Designing a minibinder against a putative pre-16S rRNA nuclease

The target is a putative pre-16S rRNA nuclease from Gemmataceae.

Target sequence: MTLPARGRLLGIDPGTVRIGLAVCDPDRIIASPHGTYERRSPDADAAFFRQLMKAEQIVGFVVGLPISLNDTEGPKAKESREFAMWLTAETGLPVAFSDERFTSSYAEDSLIAAGVRRDKRKGKRDRIAAQFILQAFLDVK

Starting binder sequence: RRHRYFLVFRQPPARSEAEREAREIFRRRAARLARELRGRLVLIDDNTLVFPYLDRTPAGRRLGPVKTVADAERAADEIDRVLGGRAELRR

Folding the sequences together gives this model.
Amino acid sequence: MTLPARGRLLGIDPGTVRIGLAVCDPDRIIASPHGTYERRSPDADAAFFRQLMKAEQIVGFVVGLPISLNDTEGPKAKESREFAMWLTAETGLPVAFSDERFTSSYAEDSLIAAGVRRDKRKGKRDRIAAQFILQAFLDVK
Amino acid sequence: RRHRYFLVFRQPPARSEAEREAREIFRRRAARLARELRGRLVLIDDNTLVFPYLDRTPAGRRLGPVKTVADAERAADEIDRVLGGRAELRR
């Protein structure tokens, strides 16, 4: 299942406890941080994504895919692929992947550069990581 | 490769609808420029944008890889001119 050519995408940084979220404009020029969702039960999580996709008019998802520095996929990548399969099953929307290497360091470095205090960074980092995952996908030719 | 230098643009919070619109226009211009420079714009919040320096630029651009402080200063000056903003160079 492939992403539609146009329309808003939701970028996802899938965590075991918290999921970072970003959305882009319909023309896919800019990704913006959207929020963080604390995981609950599979049914509650599915309901959340169904509501979010309608509210934001999402036509597809972009999920971060953590690849090791030696270009292999480890257990975290398998978890991301399983999350994507679940998400498609629950929402009916296609999922694409984006290389997640370096996204967490860029998010942290960007927050530090912007002067965000240490005690505030953890809460913002997930959303910015999701923004970076989505933006990297939008910028690929 | 990690971007070692950052340009930070800060705006005071918008106090009118006209200012919110101007902020949005600026953000879209910044996003398009970032894409031209290899797509590296981070929105920290409504009023704070960060450009991590890009490792490569489009062909013909003089920004190139940023390895030194002098490289970073030239890139900052160019981005300031294009956007009309006041970037703060950070490391």

All structures and outcomes here are computed predictions, with no laboratory measurement behind them.

The first trial makes the binder replacements Arg1Tyr/Arg2Ser/Leu43His/Arg90Tyr, and the predicted interaction loses strength against the starting design. The model cannot place this variant reliably. In the starting binder, Arg2 forms a salt bridge with target Asp109, Leu43 rests on target Ile30, Ser32 and Pro33, and Arg90 lies against target Ala113. Any of these changes could matter, and the starting design remains the current lead.

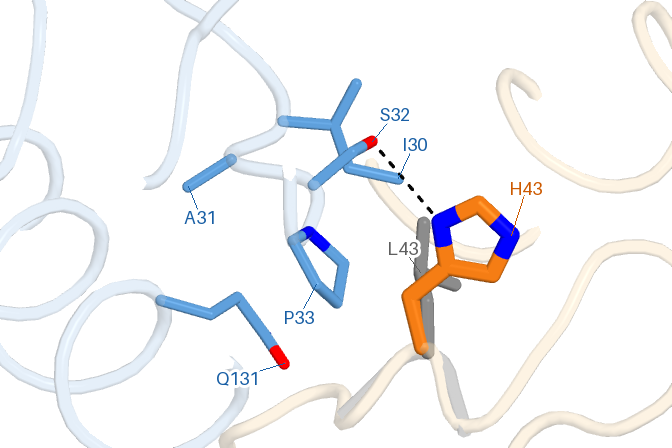
Leu43His near target Ile30, Ser32, Pro33 and Gln131, with the old side chain gray, the new one orange and target residues blue. These views use one predicted model apiece and draw its polar contacts as dashes; the discussion ignores those that don't recur across predictions.

The binder carrying Arg27Ala is predicted to underperform the current lead. Arg27, in the binder's first helix, only grazes target Ile30, yet the variant has no dependable pose. So faint a contact does not explain the loss.

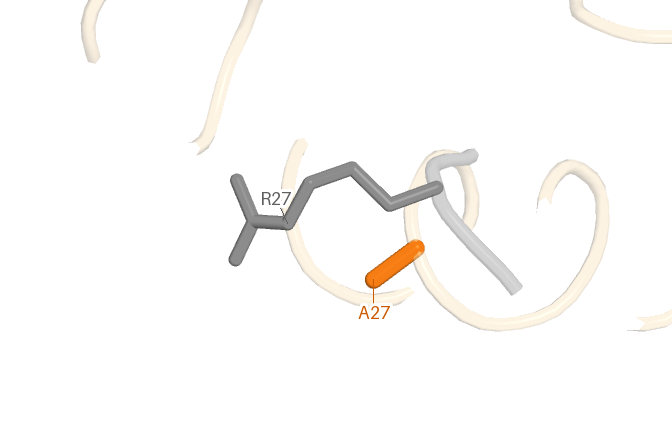
Arg27Ala, with the variant laid onto the earlier pose and no target residue close enough to draw.

Introduced into the current lead, Ala59Ser produces a predicted gain in binding and is kept. Neither residue at this loop position holds a steady target contact, so the effect is presumably indirect. Binder Arg28 and Pro52 pick up target Ile29 and Phe132, respectively, while other contacts lapse, including a backbone hydrogen bond from binder Leu41 to target Gln131.

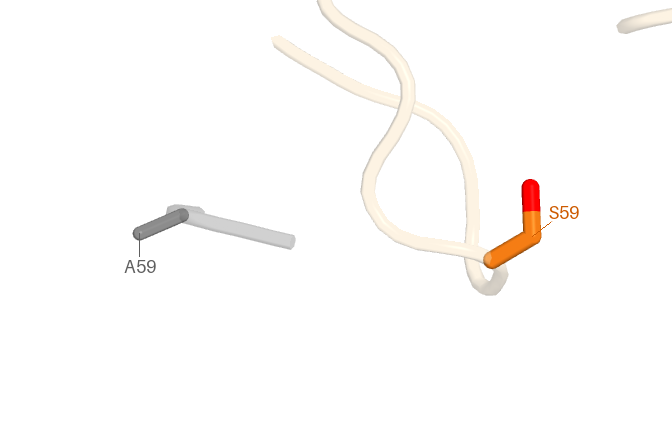
Ala59Ser, with the old binder laid onto the new pose and no target residue close enough to draw.

With Val42Ala, the binder is expected to outperform the current lead by a wide margin, and this replacement is also kept. On the binder's second strand, valine touches target Ile128 and Phe132, whereas alanine touches only Phe132. Binder Leu41 regains its bond to target Gln131, and binder Leu43 gains contact with target Pro33. The smaller side chain may let the strand settle more snugly.

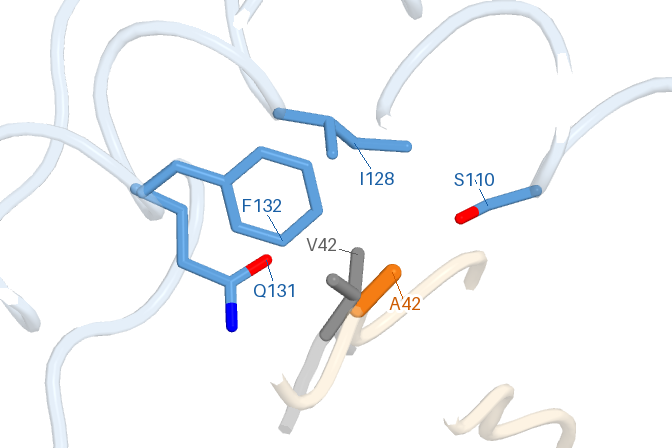
Val42Ala beside target Ser110, Ile128, Gln131 and Phe132.

The modelled interaction of the Ile44His variant is far weaker than that of the current lead. Further along the same strand, Ile44 nestles against target Ser110, Leu111 and Ala114. Histidine hydrogen-bonds to Ser110 and reaches target Ile128 but loses Ala114. A polar ring probably suits this largely nonpolar patch poorly, even with a new hydrogen bond.

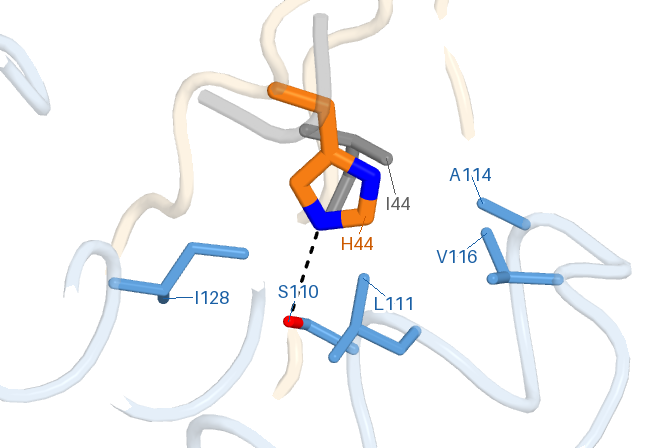
Ile44His among target Ser110, Leu111, Ala114 and Ile128.

Next comes Arg10Asn/Glu24Asp/Arg32Leu/Ala42Tyr, which falls far below the current lead in predicted binding. Asn10 lacks the arginine's hydrogen bond to the backbone of target Ala114, Asp24 makes no steady contact, and Leu32 still touches target Ile29. Tyr42 spreads over target Tyr106, Phe132 and Gln135, while binder Leu41 and Leu43 lose their backbone bonds to target Gln131. Crowding at position 42 is plausible, though this trial does not isolate it.

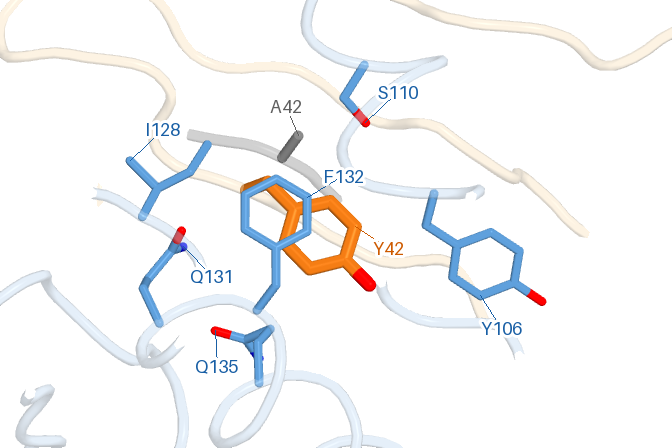
Ala42Tyr near target Tyr106, Gln131, Phe132 and Gln135.

Introducing Ala31Trp/Arg35Tyr/Ala42Val/Leu43Met produces a large predicted loss in binding, and no reliable pose emerges. In the current lead, helix residues Ala31 and Arg35 touch target Ile30 and Asp139, respectively. The variant alters both, changes Leu43 and restores the less favored valine at 42, so the loss cannot be assigned to one replacement.

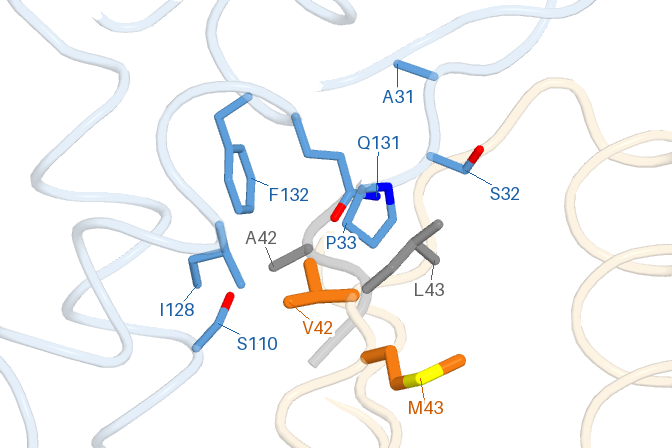
Leu43Met and Ala42Val near target Ser32, Pro33, Ile128, Gln131 and Phe132.

With Leu43Glu, the binder is predicted to underperform the current lead. Glutamate keeps the backbone bond to target Gln131 and adds a hydrogen bond to target Ser32, but gives up leucine's contact with target Ile30. The new bond probably does not repay the lost nonpolar contact and the cost of partly burying a charge.

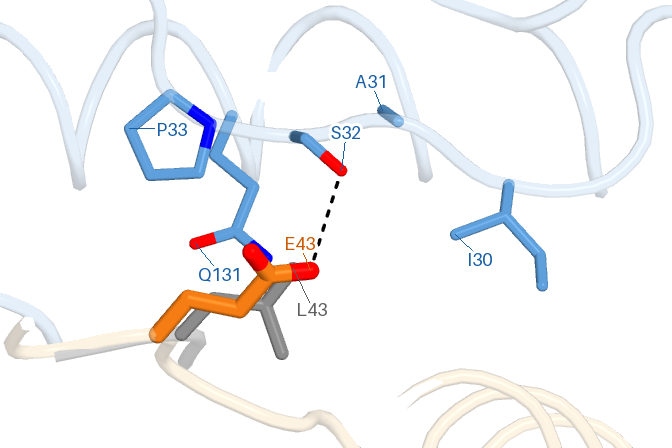
Leu43Glu beside target Ile30, Ser32, Pro33 and Gln131.

The interaction made by the Ala31Glu variant loses a great deal of predicted strength. Glutamate still touches target Ile30, but neighboring binder residues Arg28 and Arg32 both lose target Ile29, and binder Arg4 loses a salt bridge to target Asp109. A longer, charged side chain may keep the helix from seating against this hydrophobic loop.

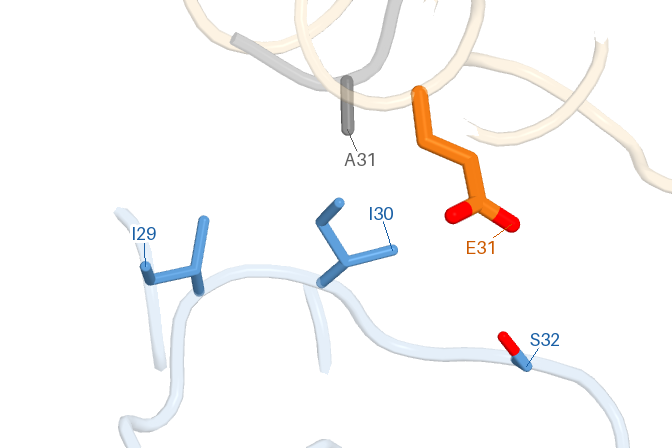
Ala31Glu near target Ile29, Ile30 and Ser32.

The binder carrying Arg40Ile/Leu41Ile/Val50Gln/Pro52Tyr is expected to bind far less well than the current lead. Beforehand, Arg40 lies against target Tyr106 and Phe132, Leu41 bonds to target Gln131, Val50 touches target Ser110, and Pro52 meets Tyr106. The variant's placement is uncertain, so the effects of these changes cannot be separated.

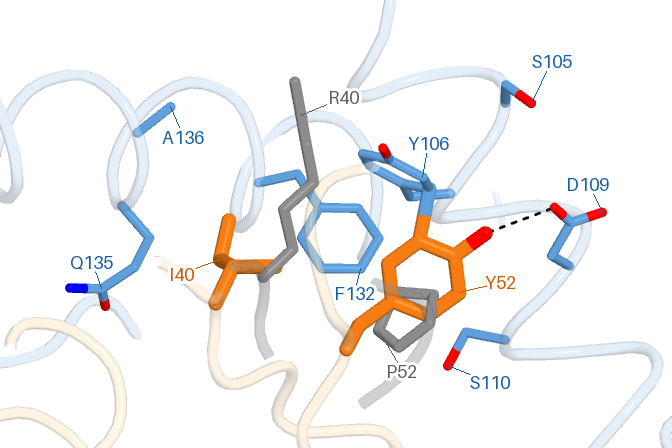
Pro52Tyr and Arg40Ile near target Tyr106, Ser110 and Phe132.

Leu43Ile produces essentially no net change in predicted binding, and leucine stays. Isoleucine touches the same target residues, Ile30, Ser32, Pro33 and Gln131, and preserves the backbone bond. Set beside the glutamate result, this suggests that the site favors a nonpolar side chain of this size and tolerates different branching.

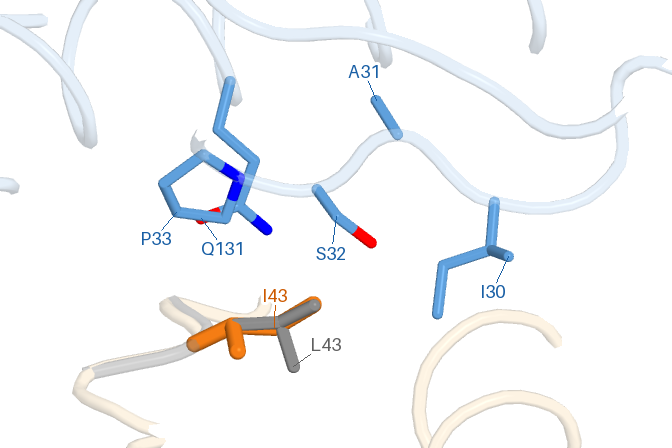
Leu43Ile beside target Ile30, Ser32, Pro33 and Gln131.

With Val50Tyr, the modelled binder falls far short of the current lead and has no trustworthy pose. Val50, on the binder's third strand, sits against Ser110 in a target helix. There may simply be no room for an aromatic ring.

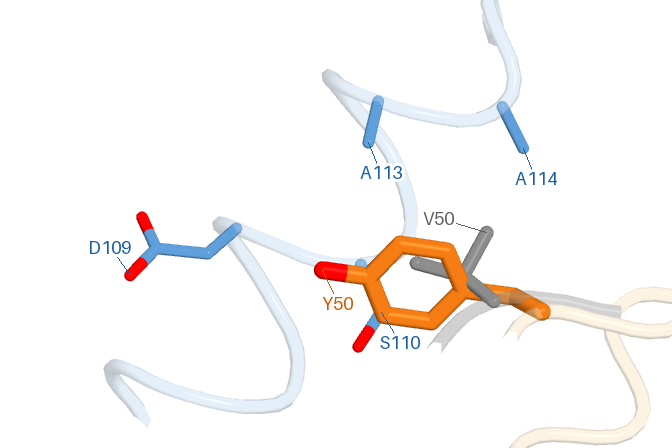
Val50Tyr near target Asp109, Ser110, Ala113 and Ala114.

The Phe6Lys/Arg10Leu/Ile44Leu/Pro52Lys variant makes a much weaker predicted interaction and cannot be positioned with confidence. In the current lead, Phe6 covers target Asp109 and Ala113, Arg10 bonds to the backbone of target Ala114, Ile44 sits by target Leu111, and Pro52 touches target Tyr106. Leucine cannot supply arginine's hydrogen bond, and the lysines put charge at packing positions, but individual costs are unknown.

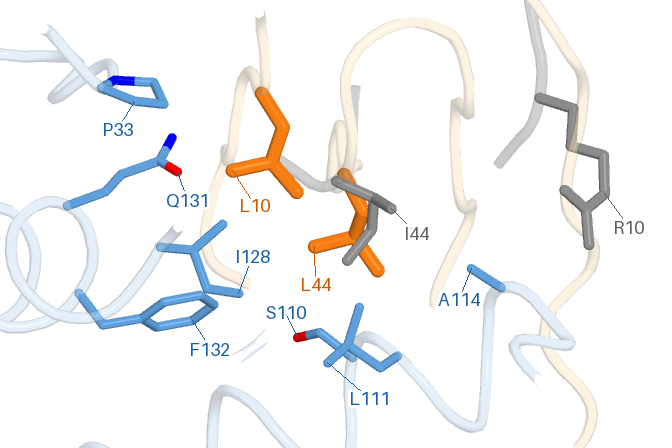
Ile44Leu and Arg10Leu near target Ser110, Leu111, Ala114 and Ile128.

Carrying Arg35Val, the binder is predicted to underperform the current lead. Valine still touches target Asp139, but binder Arg28 and Arg32 slip off target Ile29. Arginine may help through its charge near the aspartate, or because it suits a helix better than valine does.

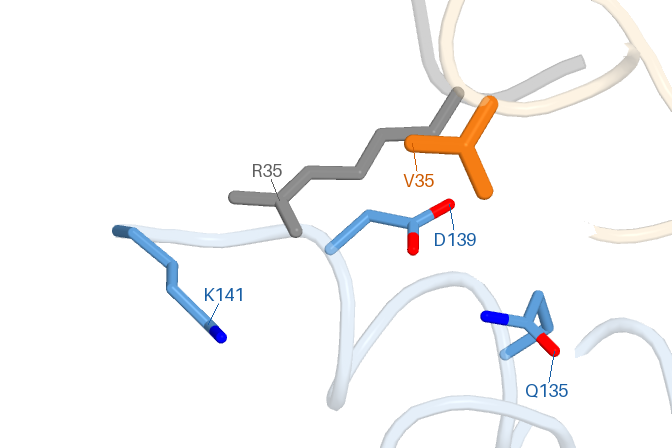
Arg35Val near target Gln135, Asp139 and Lys141.

Introduced together, Glu21Arg/Glu24Arg/Arg40Met/Glu73Arg produce a predicted gain in binding, and all are carried forward. None of the new helix arginines contacts the target steadily. Met40 keeps the contacts with target Tyr106 and Phe132, binder Phe6 gains target Ser110, and binder Arg90 gains a hydrogen bond to the backbone of target Ala113. Flexible, nonpolar methionine suits aromatic neighbors, but the binder also becomes more positive, so the credit belongs to the set.

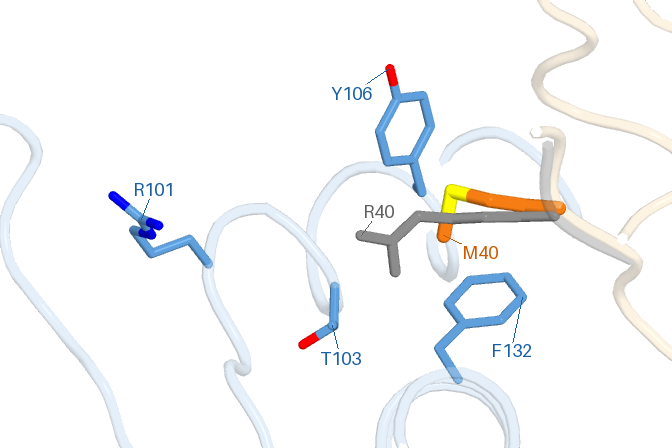
Arg40Met near target Arg101, Thr103, Tyr106 and Phe132.

With Phe6Lys/Arg27Ile/Ile44Ser/Thr48Met, the binder is expected to underperform the current lead badly, and its pose is unresolved. Arg27 and Thr48 only brush the target, whereas Phe6 and Ile44 sit firmly on the target helix around Ser110. Losing their nonpolar bulk is a likely cause, though it is not tested separately.

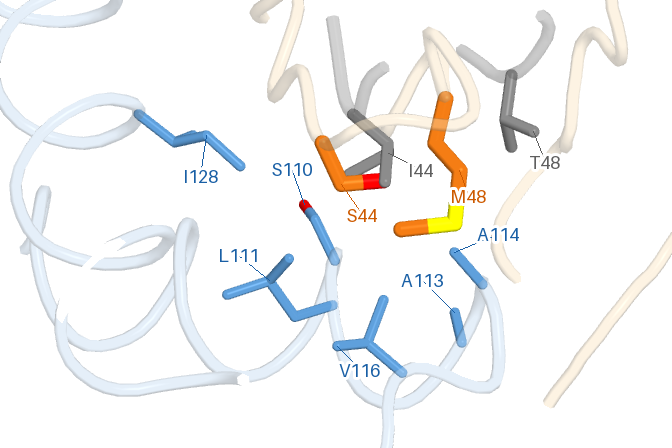
Ile44Ser and Thr48Met near target Ser110, Leu111, Ala113 and Ala114, with the variant laid onto the earlier pose.

The best design overall carries Glu21Arg/Glu24Arg/Arg40Met/Val42Ala/Ala59Ser/Glu73Arg. It has a confidently modelled interface and is predicted to bind far better than the starting design.

Final binder sequence: RRHRYFLVFRQPPARSEAERRARRIFRRRAARLARELRGMLALIDDNTLVFPYLDRTPSGRRLGPVKTVADARRAADEIDRVLGGRAELRR

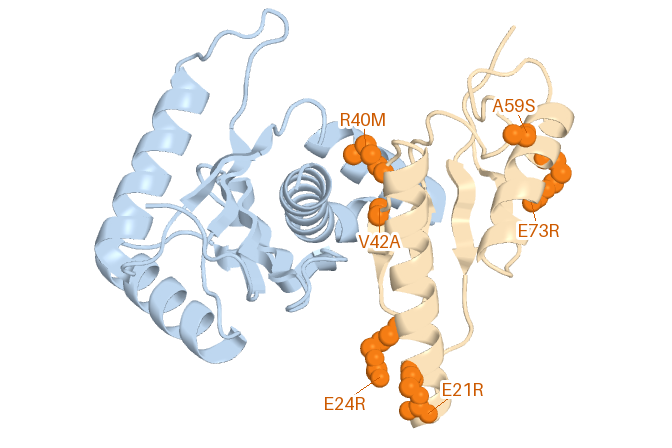
The whole final complex, with the target pale blue, the binder pale orange and side chains that differ from the start as orange spheres.

For this target, the predictions favor a closely fitted, mostly nonpolar binder strand: alanine at 42 against target Phe132, leucine or isoleucine at 43 over target Ile30 and Pro33, and isoleucine at 44 beside target Leu111 and Ala114. Backbone bonds from binder positions 41 and 43 to target Gln131 accompany this fit. Around it, they favor compact Val50 and, on the binder helix, small Ala31 with arginines at 27 and 35.

The best model also uses binder Phe6 on the target helix, Met40 against target Tyr106 and Phe132, Arg10 and Arg90 for bonds to the target backbone, and Arg28 for a salt bridge to target Asp25, although none is tested alone. The predictions argue against extra bulk at binder positions 42 and 50, glutamate at 31 or 43, and histidine at 44, even where a polar replacement adds a hydrogen bond.